Fitting a helical minibinder to a ubiquitin-like domain

The site on this target, a ubiquitin-like domain-containing protein, posed a mixed chemical problem. Nonpolar side chains lay among amides and charges where a helix met a strand, with a proline-rich loop nearby. A binder had to cover the oily surfaces without depriving the polar groups of partners.

Target sequence: MFEEDEFDEDLEDVAEKTPSISAKTPIPPPVVKGKKINLFFMSTIGPGEKKEKLGINTGNRVGDIKTTVGNLFGLNSPDFHLSYGGVTMDEANPLQDYDVGDGDTVLLIPASTAG

Starting binder, 94 residues: SNSSPDAEDEMKFILFIPQIFNLQGLDEDPTEEDERLYEELLEKRIKKFREFKERQRKERKSEEEAKKELQDERNKLALEMADEFEEKVEELRQ

Predicted complex (target, then binder):
Amino acid sequence: MFEEDEFDEDLEDVAEKTPSISAKTPIPPPVVKGKKINLFFMSTIGPGEKKEKLGINTGNRVGDIKTTVGNLFGLNSPDFHLSYGGVTMDEANPLQDYDVGDGDTVLLIPASTAG
Amino acid sequence: SNSSPDAEDEMKFILFIPQIFNLQGLDEDPTEEDERLYEELLEKRIKKFREFKERQRKERKSEEEAKKELQDERNKLALEMADEFEEKVEELRQ
């Protein structure tokens, strides 16, 4: 029996999942239905006067905004809430439901502190 | 996957940029000029990110300080790119 002498097909190739965004990806789709405004996001978590300005289309869901803003501040979405005018915004709603205006400030408040 | 921490950090940076851009959006569909501008600015920011990682590697800072500096630089580069892109797109559309 000679079937032990098989061809060595162990390839060490790894099928890596590379994000397509950095390759030849066109710019993100521009379609967000709402108004473009600039908002200041200020964290109550951590030191000082950290305030980040971000251009946002108000047609975006609060949840999507929360995820991106969380990345800006090094926070995971479940660990904080976005508050405008003393009201915690529901992540299921589009931002435009809350009547935010250009140049307004939105606060990041800790979920564990609010709890 | 076999990975250097630097390559992983760079990939996270590259994936972060579209999150910023998706929230801003464009007023109109992107033109070919807009696409070239985006690629040019992205390449510029990736180079700056790599230079930052080289400097950070040469410094001996605590893990906490290094993490905070990385987050700060990533945010700075992404937000500067978004602002520059928006300004230049406005110029292209006049």

All structures and outcomes here were predicted by computer, not measured, and real binding may differ. Each trial made replacements in the parent sequence, meaning the best binder found up to that point.

1. L15Y and Y38E altered the binder's first and second helices. Leu15 had no steady contact, while Tyr38 lay against target Ile27 and Pro28. If tested, the pair was expected to come out far behind the parent sequence, and it was dropped. No reliable binding arrangement emerged. Putting a charge against a nonpolar loop may have hurt, but neither replacement was examined alone.

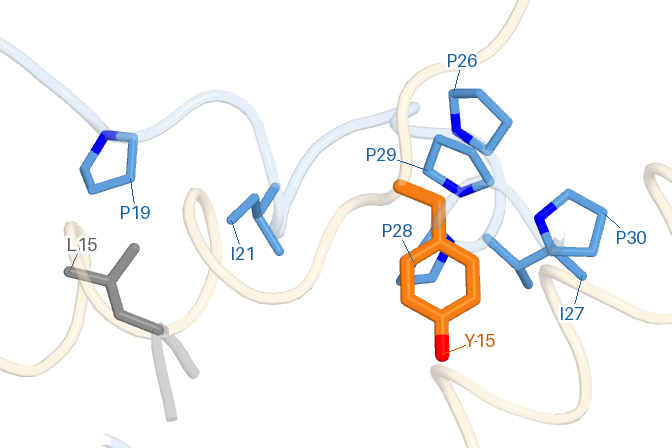
L15Y overlaid on the earlier pose near target Pro19 and Ile21, with the old side chain gray, the new one orange and target residues blue. The close-ups each come from a single predicted structure, whose polar contacts are dashed; the discussion ignores those that don't recur across predictions.

2. D34I replaced a second-helix aspartate that grazed target Ile27. Its predicted standing was far below the parent sequence, which was retained. The variant could not be placed with confidence, and so faint an original contact did not explain the loss.

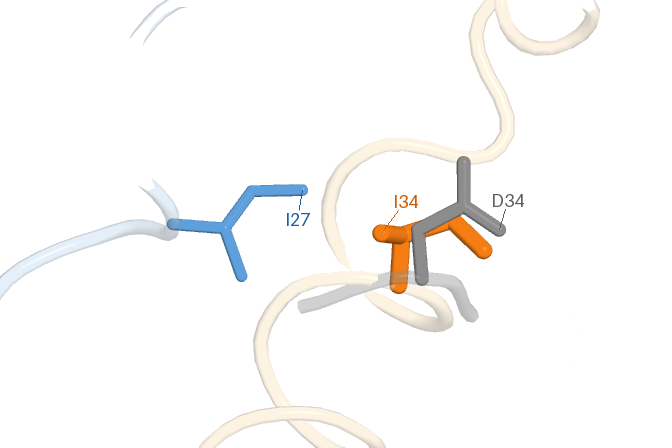
D34I overlaid on the earlier pose beside target Ile27.

3. L23R came with D27S. On the binder's first helix, Leu23 nestled against target Asn60, Ile65 and Thr68, its backbone hydrogen-bonding to Asn57 and Asn60. Binder loop residue Asp27 brushed target Lys36. With both replacements present, modelled binding appeared diminished, and neither was kept. Arg23 added hydrogen bonds, but the binder shifted and lost contacts elsewhere, suggesting that a long, charged side chain fitted poorly.

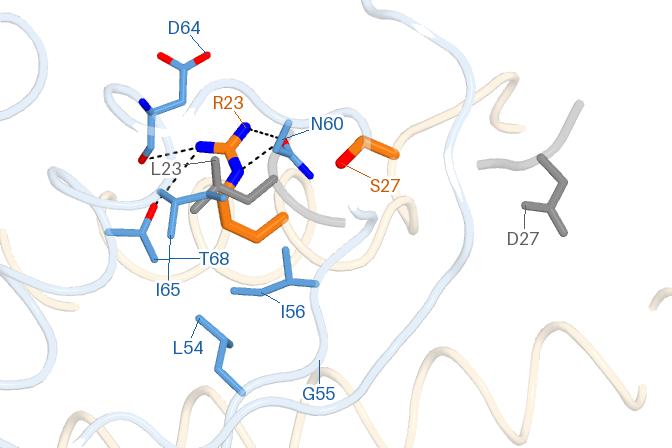
L23R and D27S, with target Ile56, Asn60, Asp64, Ile65 and Thr68.

4. P18Y and E39D changed first- and second-helix residues that had no steady target contact. Relative to the parent sequence, the variant was predicted to bind better, and it became the new parent. Tyr18 met target Pro26 and Pro28, while Asp39 skimmed target Ala23 and Lys24. Aromatic rings stack well on proline, and removing a proline can steady a helix, although the credit could not be divided between the replacements.

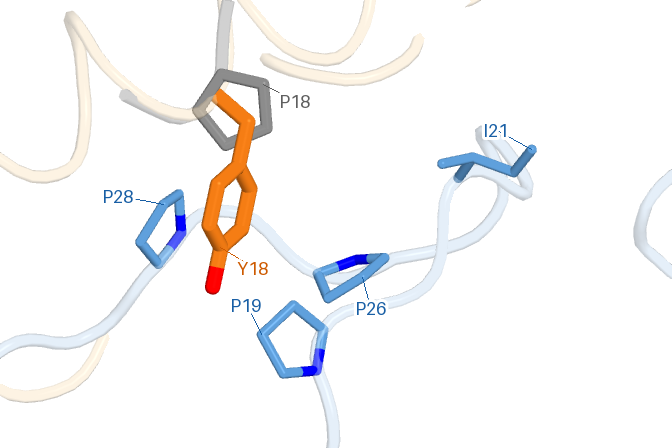
P18Y with target Pro19, Ile21, Pro26 and Pro28.

5. F16Y added a hydroxyl to a first-helix ring resting on target Asn71 and Leu72. In the computational screen, it was predicted to weaken binding and was discarded. Tyr16 kept only the Asn71 contact, and the binder moved, its Gln19 no longer lying against target Thr68. The position probably had little tolerance for extra length or polarity.

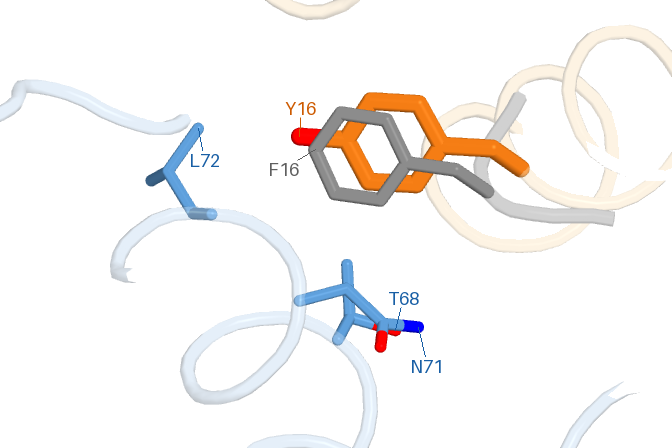
F16Y beside target Thr68, Asn71 and Leu72.

6. Q24A shortened a residue at the end of the first helix that leaned on target Gly55. If tested, it was expected to finish ahead of the parent sequence, so it was carried forward. Ala24 only grazed target Lys36 and Gly55 through Asn57. Target Lys36 exchanged a hydrogen bond to the backbone of binder Gly25 for a salt bridge with binder Glu86. A small, helix-friendly residue may have sat more easily against the strand.

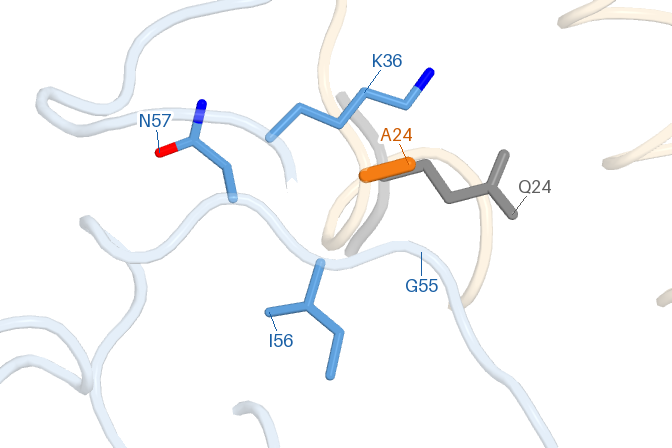
Q24A with target Lys36, Gly55, Ile56 and Asn57.

7. L79F enlarged a third-helix residue touching target Leu72. Set against the parent sequence, it underperformed in the prediction and was not kept. Phe79 reached target Glu52 as well, but the salt bridge from binder Glu86 to target Lys36 gave way to the earlier backbone bond. The extra bulk perhaps disturbed the seating of this helix.

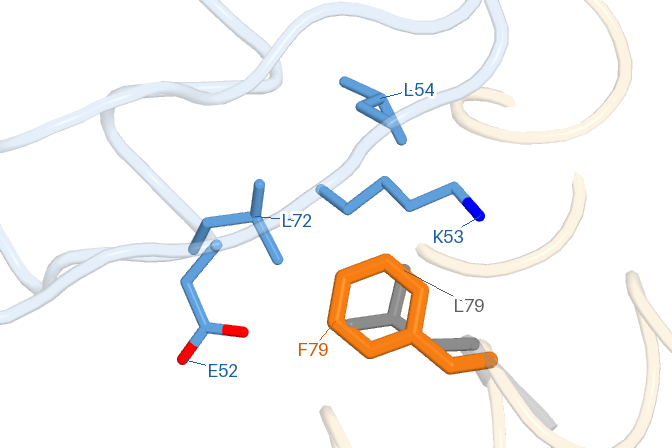
L79F near target Glu52, Leu54 and Leu72.

8. Y18R and D29Y replaced the ring on target Pro28 and a loop aspartate that just reached target Pro30. In their presence, computed binding appeared about unchanged, and the parent sequence stayed. Arg18 met target Pro19, while Tyr29 found no steady partner. The binder slid off target Ile27 and Pro28 and gained contacts with Ile21, which may have compensated.

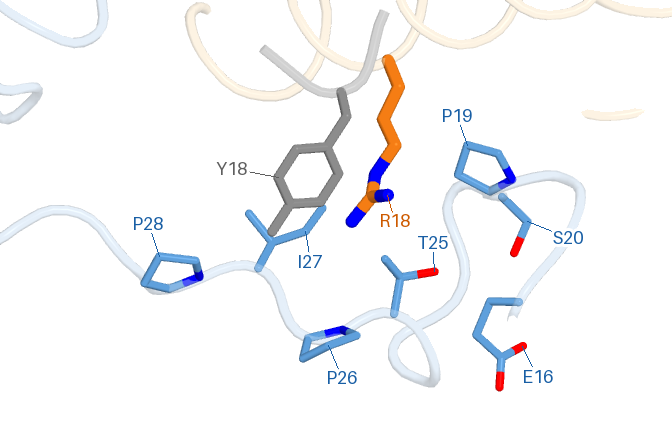
Y18R with target Pro19, Pro26, Ile27 and Pro28.

9. Y18E, I20L, L23D and R74I were made together. Tyr18 had touched target Pro28, Ile20 target Leu54, and Leu23 the target pocket around Ile65, while third-helix Arg74 bonded to the backbone of target Asn71. Relative to the parent sequence, predicted binding was far worse, and the set was rejected. No dependable complex was obtained. Burying aspartate in place of leucine was one plausible cause among several.

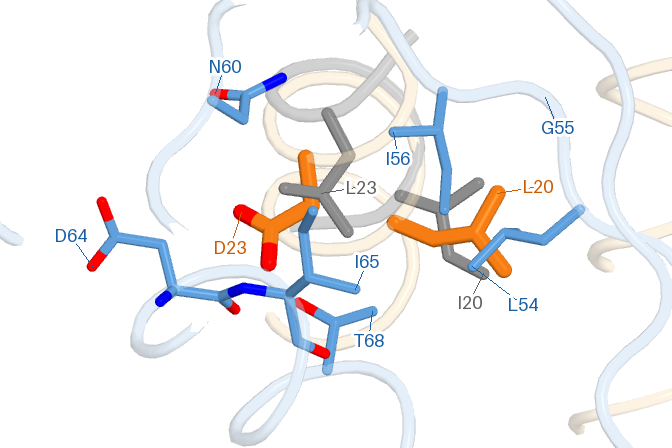
L23D and I20L overlaid on the earlier pose near target Leu54, Ile65 and Thr68.

10. Y18H, Q19E, Y38R and N75R spanned all three helices. The tyrosines had covered target Pro26 through Pro28, Gln19 had engaged target Thr68 and Asn71, and Asn75 had held target Leu72. The screen predicted much weaker binding, so none was retained. Glu19 kept a hydrogen bond to target Asn71, and Arg75 gained a salt bridge to target Glu52, but His18 and Arg38 lost contact as the binder shifted. The new charge pair apparently could not offset the combined disruption.

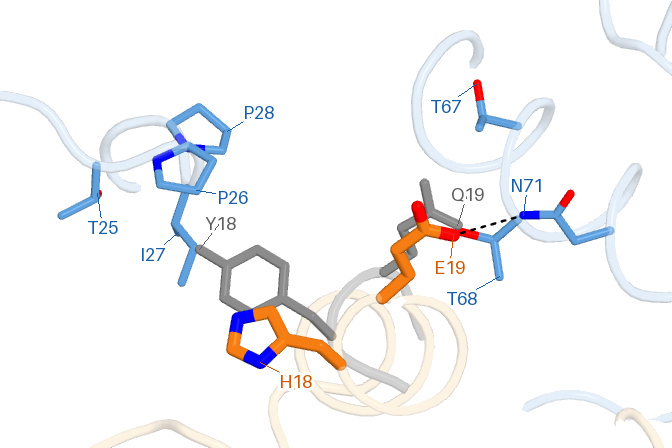
Y18H and Q19E with target Pro26, Pro28, Thr68 and Asn71.

11. E43R reversed a second-helix charge that had no steady target partner. If tested, it was expected to come out about level with the parent sequence, which remained in place. Arg43 made no lasting contact either, the likely reason it mattered so little.

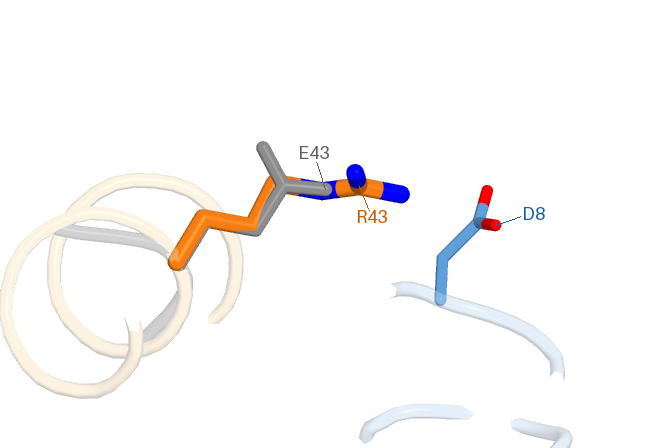
E43R and target Asp8, with the old binder overlaid on the new pose.

12. A24S and P30L changed the alanine beside the target strand and a binder loop proline resting on target Ile27 and Pro30. In predicted standing, the pair roughly matched the parent sequence and was not adopted. Ser24 touched target Gly55, Leu30 had no steady contact, and the binder shifted off target Pro28. The contacts did not explain why these losses cost so little.

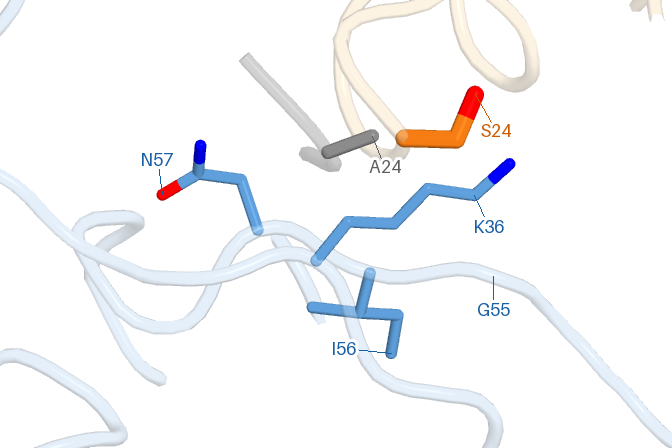
A24S beside target Lys36, Gly55, Ile56 and Asn57.

13. F16L was combined with E43R, K47R and K68R. Phe16 had pressed on target Asn71 and Leu72, while the others, on the second and third helices, lacked steady contacts. With this set present, modelled binding appeared enhanced, and all four entered the parent sequence. Leu16 kept both partners, and the new arginines found none. Binder Phe21 gained contact with target Ile27, binder Asp72 a salt bridge to target Lys50, and binder Arg74 another hydrogen bond to target Asn71. The smaller leucine may have allowed closer seating, though a more positive charge could also have suited this acidic target.

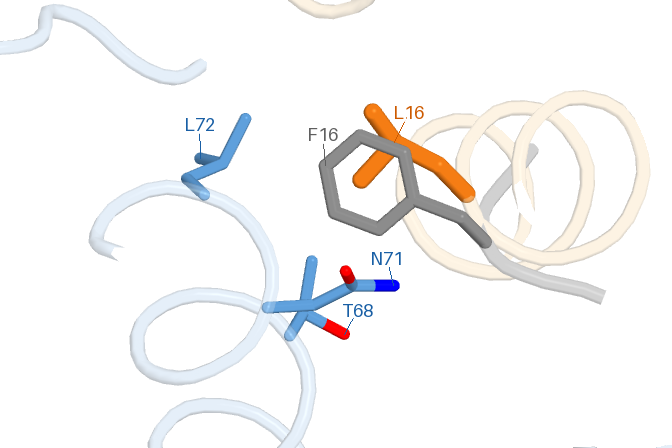
F16L beside target Thr68, Asn71 and Leu72.

14. L23H replaced the leucine lodged among target Asn60, Asp64, Ile65 and Thr68. Relative to the parent sequence, it was predicted to bind far worse, and leucine stayed. His23 added hydrogen bonds, yet the binder shifted, and its Leu16 and Arg74 lost interactions with target Asn71. A flat, polar ring probably fitted the pocket less well than a branched hydrocarbon, with new bonds failing to repay the cost of shedding water.

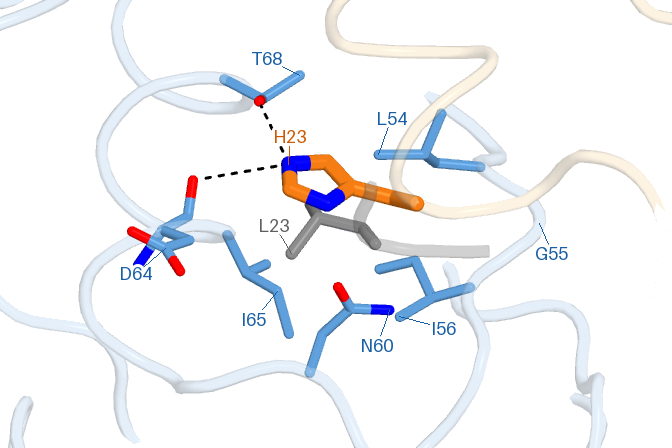
L23H among target Asn60, Asp64, Ile65 and Thr68.

15. A24N put an amide where alanine lightly touched target Lys36 and Gly55 through Asn57. The screen predicted weaker binding, and it was set aside. Asn24 pressed on target Gly55, while binder Phe21 lost target Ile27 and binder Arg74 lost its bond to the backbone of target Asn71. As with glutamine, the larger side chain may have crowded the strand.

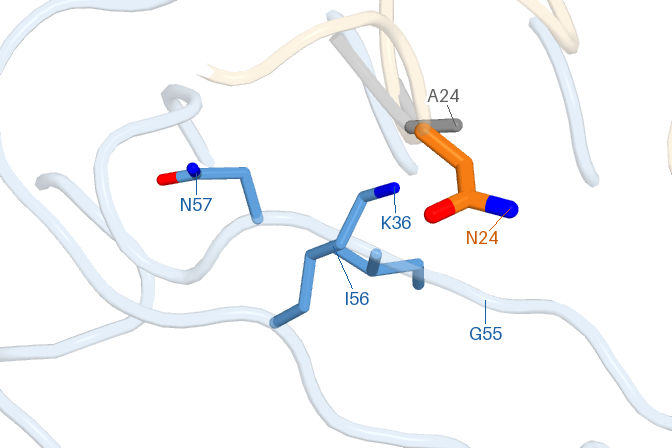
A24N with target Lys36, Gly55, Ile56 and Asn57.

16. D27F placed a ring at a binder loop position without steady target contact. If tested, it was expected to run about even with the parent sequence, and it was not taken up. Phe27 found no partner. The binder shifted, losing contacts with target Ile27 and Pro28, perhaps offset by a hydrogen bond from its Asn75 to target Glu52.

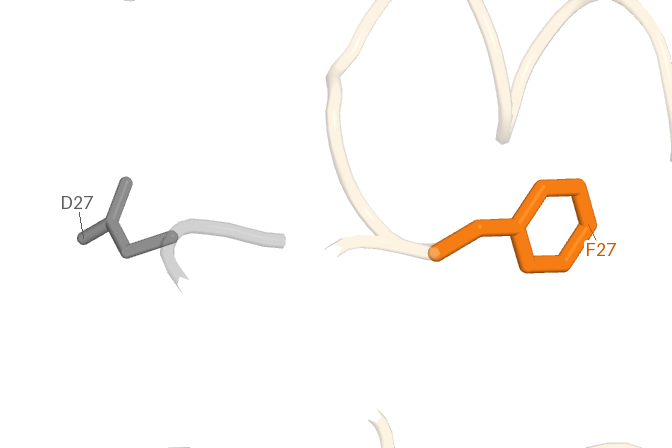
D27F with the old binder overlaid on the new pose and no target residue near enough to draw.

17. E8L, Y18R, A24Q and D39E came as a set. First-helix Glu8 had sat near the like charge of target Asp8, and Tyr18 on target Pro28. Ala24 had skimmed the target strand, and Asp39 target Lys24 and Thr25. Against the parent sequence, the set greatly underperformed in the prediction and was dropped. No trustworthy pose emerged. Restoring Gln24 probably contributed, given trial 6, but its share was unknown.

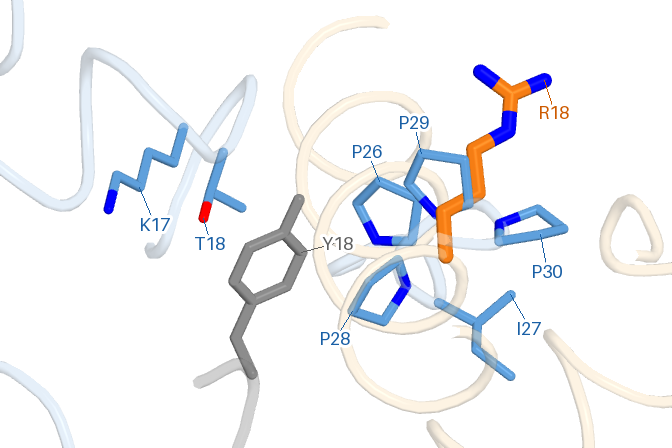
Y18R overlaid on the earlier pose near target Pro26, Ile27 and Pro28.

18. S3W, L23A, L42V and E86G changed the pocket leucine along with Ser3, Leu42 and Glu86, which brushed target Glu3, Thr25 and Lys36, respectively. In their presence, computed binding appeared diminished, and the parent sequence stood. In a shifted pose, Ala23 kept its backbone hydrogen bonds but lost the side-chain packing, and the other three had no steady contacts. The emptied pocket was a likely, though unisolated, cause.

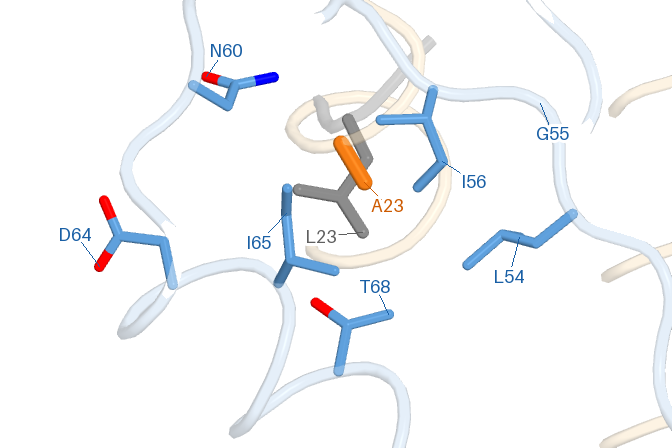
L23A among target Asn60, Asp64, Ile65 and Thr68.

19. L16R, Y18E, L23V and D72S altered residues that respectively touched target Asn71 and Leu72, lay on Pro28, filled the Ile65 pocket and paired with Lys50. The screen predicted greatly weakened binding, and the set was rejected. Val23 still reached target Ile65 and Thr68, but Arg16 lost target Leu72, and Glu18 and Ser72 had no steady partners in the shifted complex. Losses of nonpolar packing and a salt bridge probably added up.

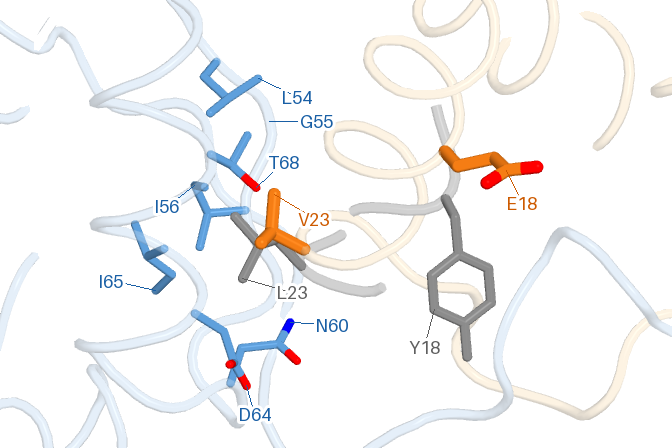
L23V and Y18E, with target Ile56, Asn60, Ile65 and Thr68.

The best design came from trial 13 and carried F16L, P18Y, Q24A, E39D, E43R, K47R and K68R. It was predicted to bind far better than the starting binder, with a confidently modelled interface.

Final sequence: SNSSPDAEDEMKFILLIYQIFNLAGLDEDPTEEDERLYDELLRKRIRKFREFKERQRKERKSEEEAKRELQDERNKLALEMADEFEEKVEELRQ

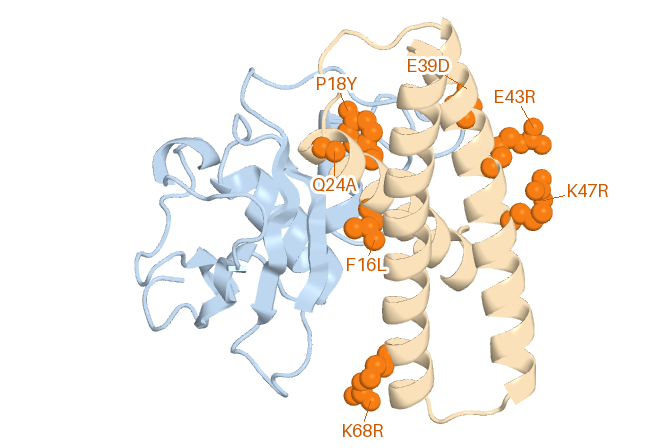
The whole final complex, with the target pale blue, the binder pale orange and side chains that differ from the start as orange spheres.

The predictions favored an interface built on the binder's first helix. Leu23 filled the pocket by target Ile65 and Thr68 while its backbone bonded to target Asn57 and Asn60, and every variant that replaced it fared worse. Position 24 suited a small residue, with alanine preferred to either amide and serine tolerated in one pairing. Position 16 suited a nonpolar side chain against target Leu72, leucine in the best design.

Around that core, binder Tyr18, Phe21 and Tyr38 laid aromatic rings on the target's proline-rich loop, although some of these contacts could be lost at little predicted cost. Polar binder residues completed the interface: Gln19 and Arg74 bonded to target Asn71, Asn75 to the backbone of target Leu72, and Asp72 to target Lys50. The predictions argued against polar or undersized residues at binder position 23, tyrosine at 16, isoleucine at 34 and phenylalanine at 79. Overall, they favored a snug fit at the core over extra hydrogen bonds that came with a displaced binder.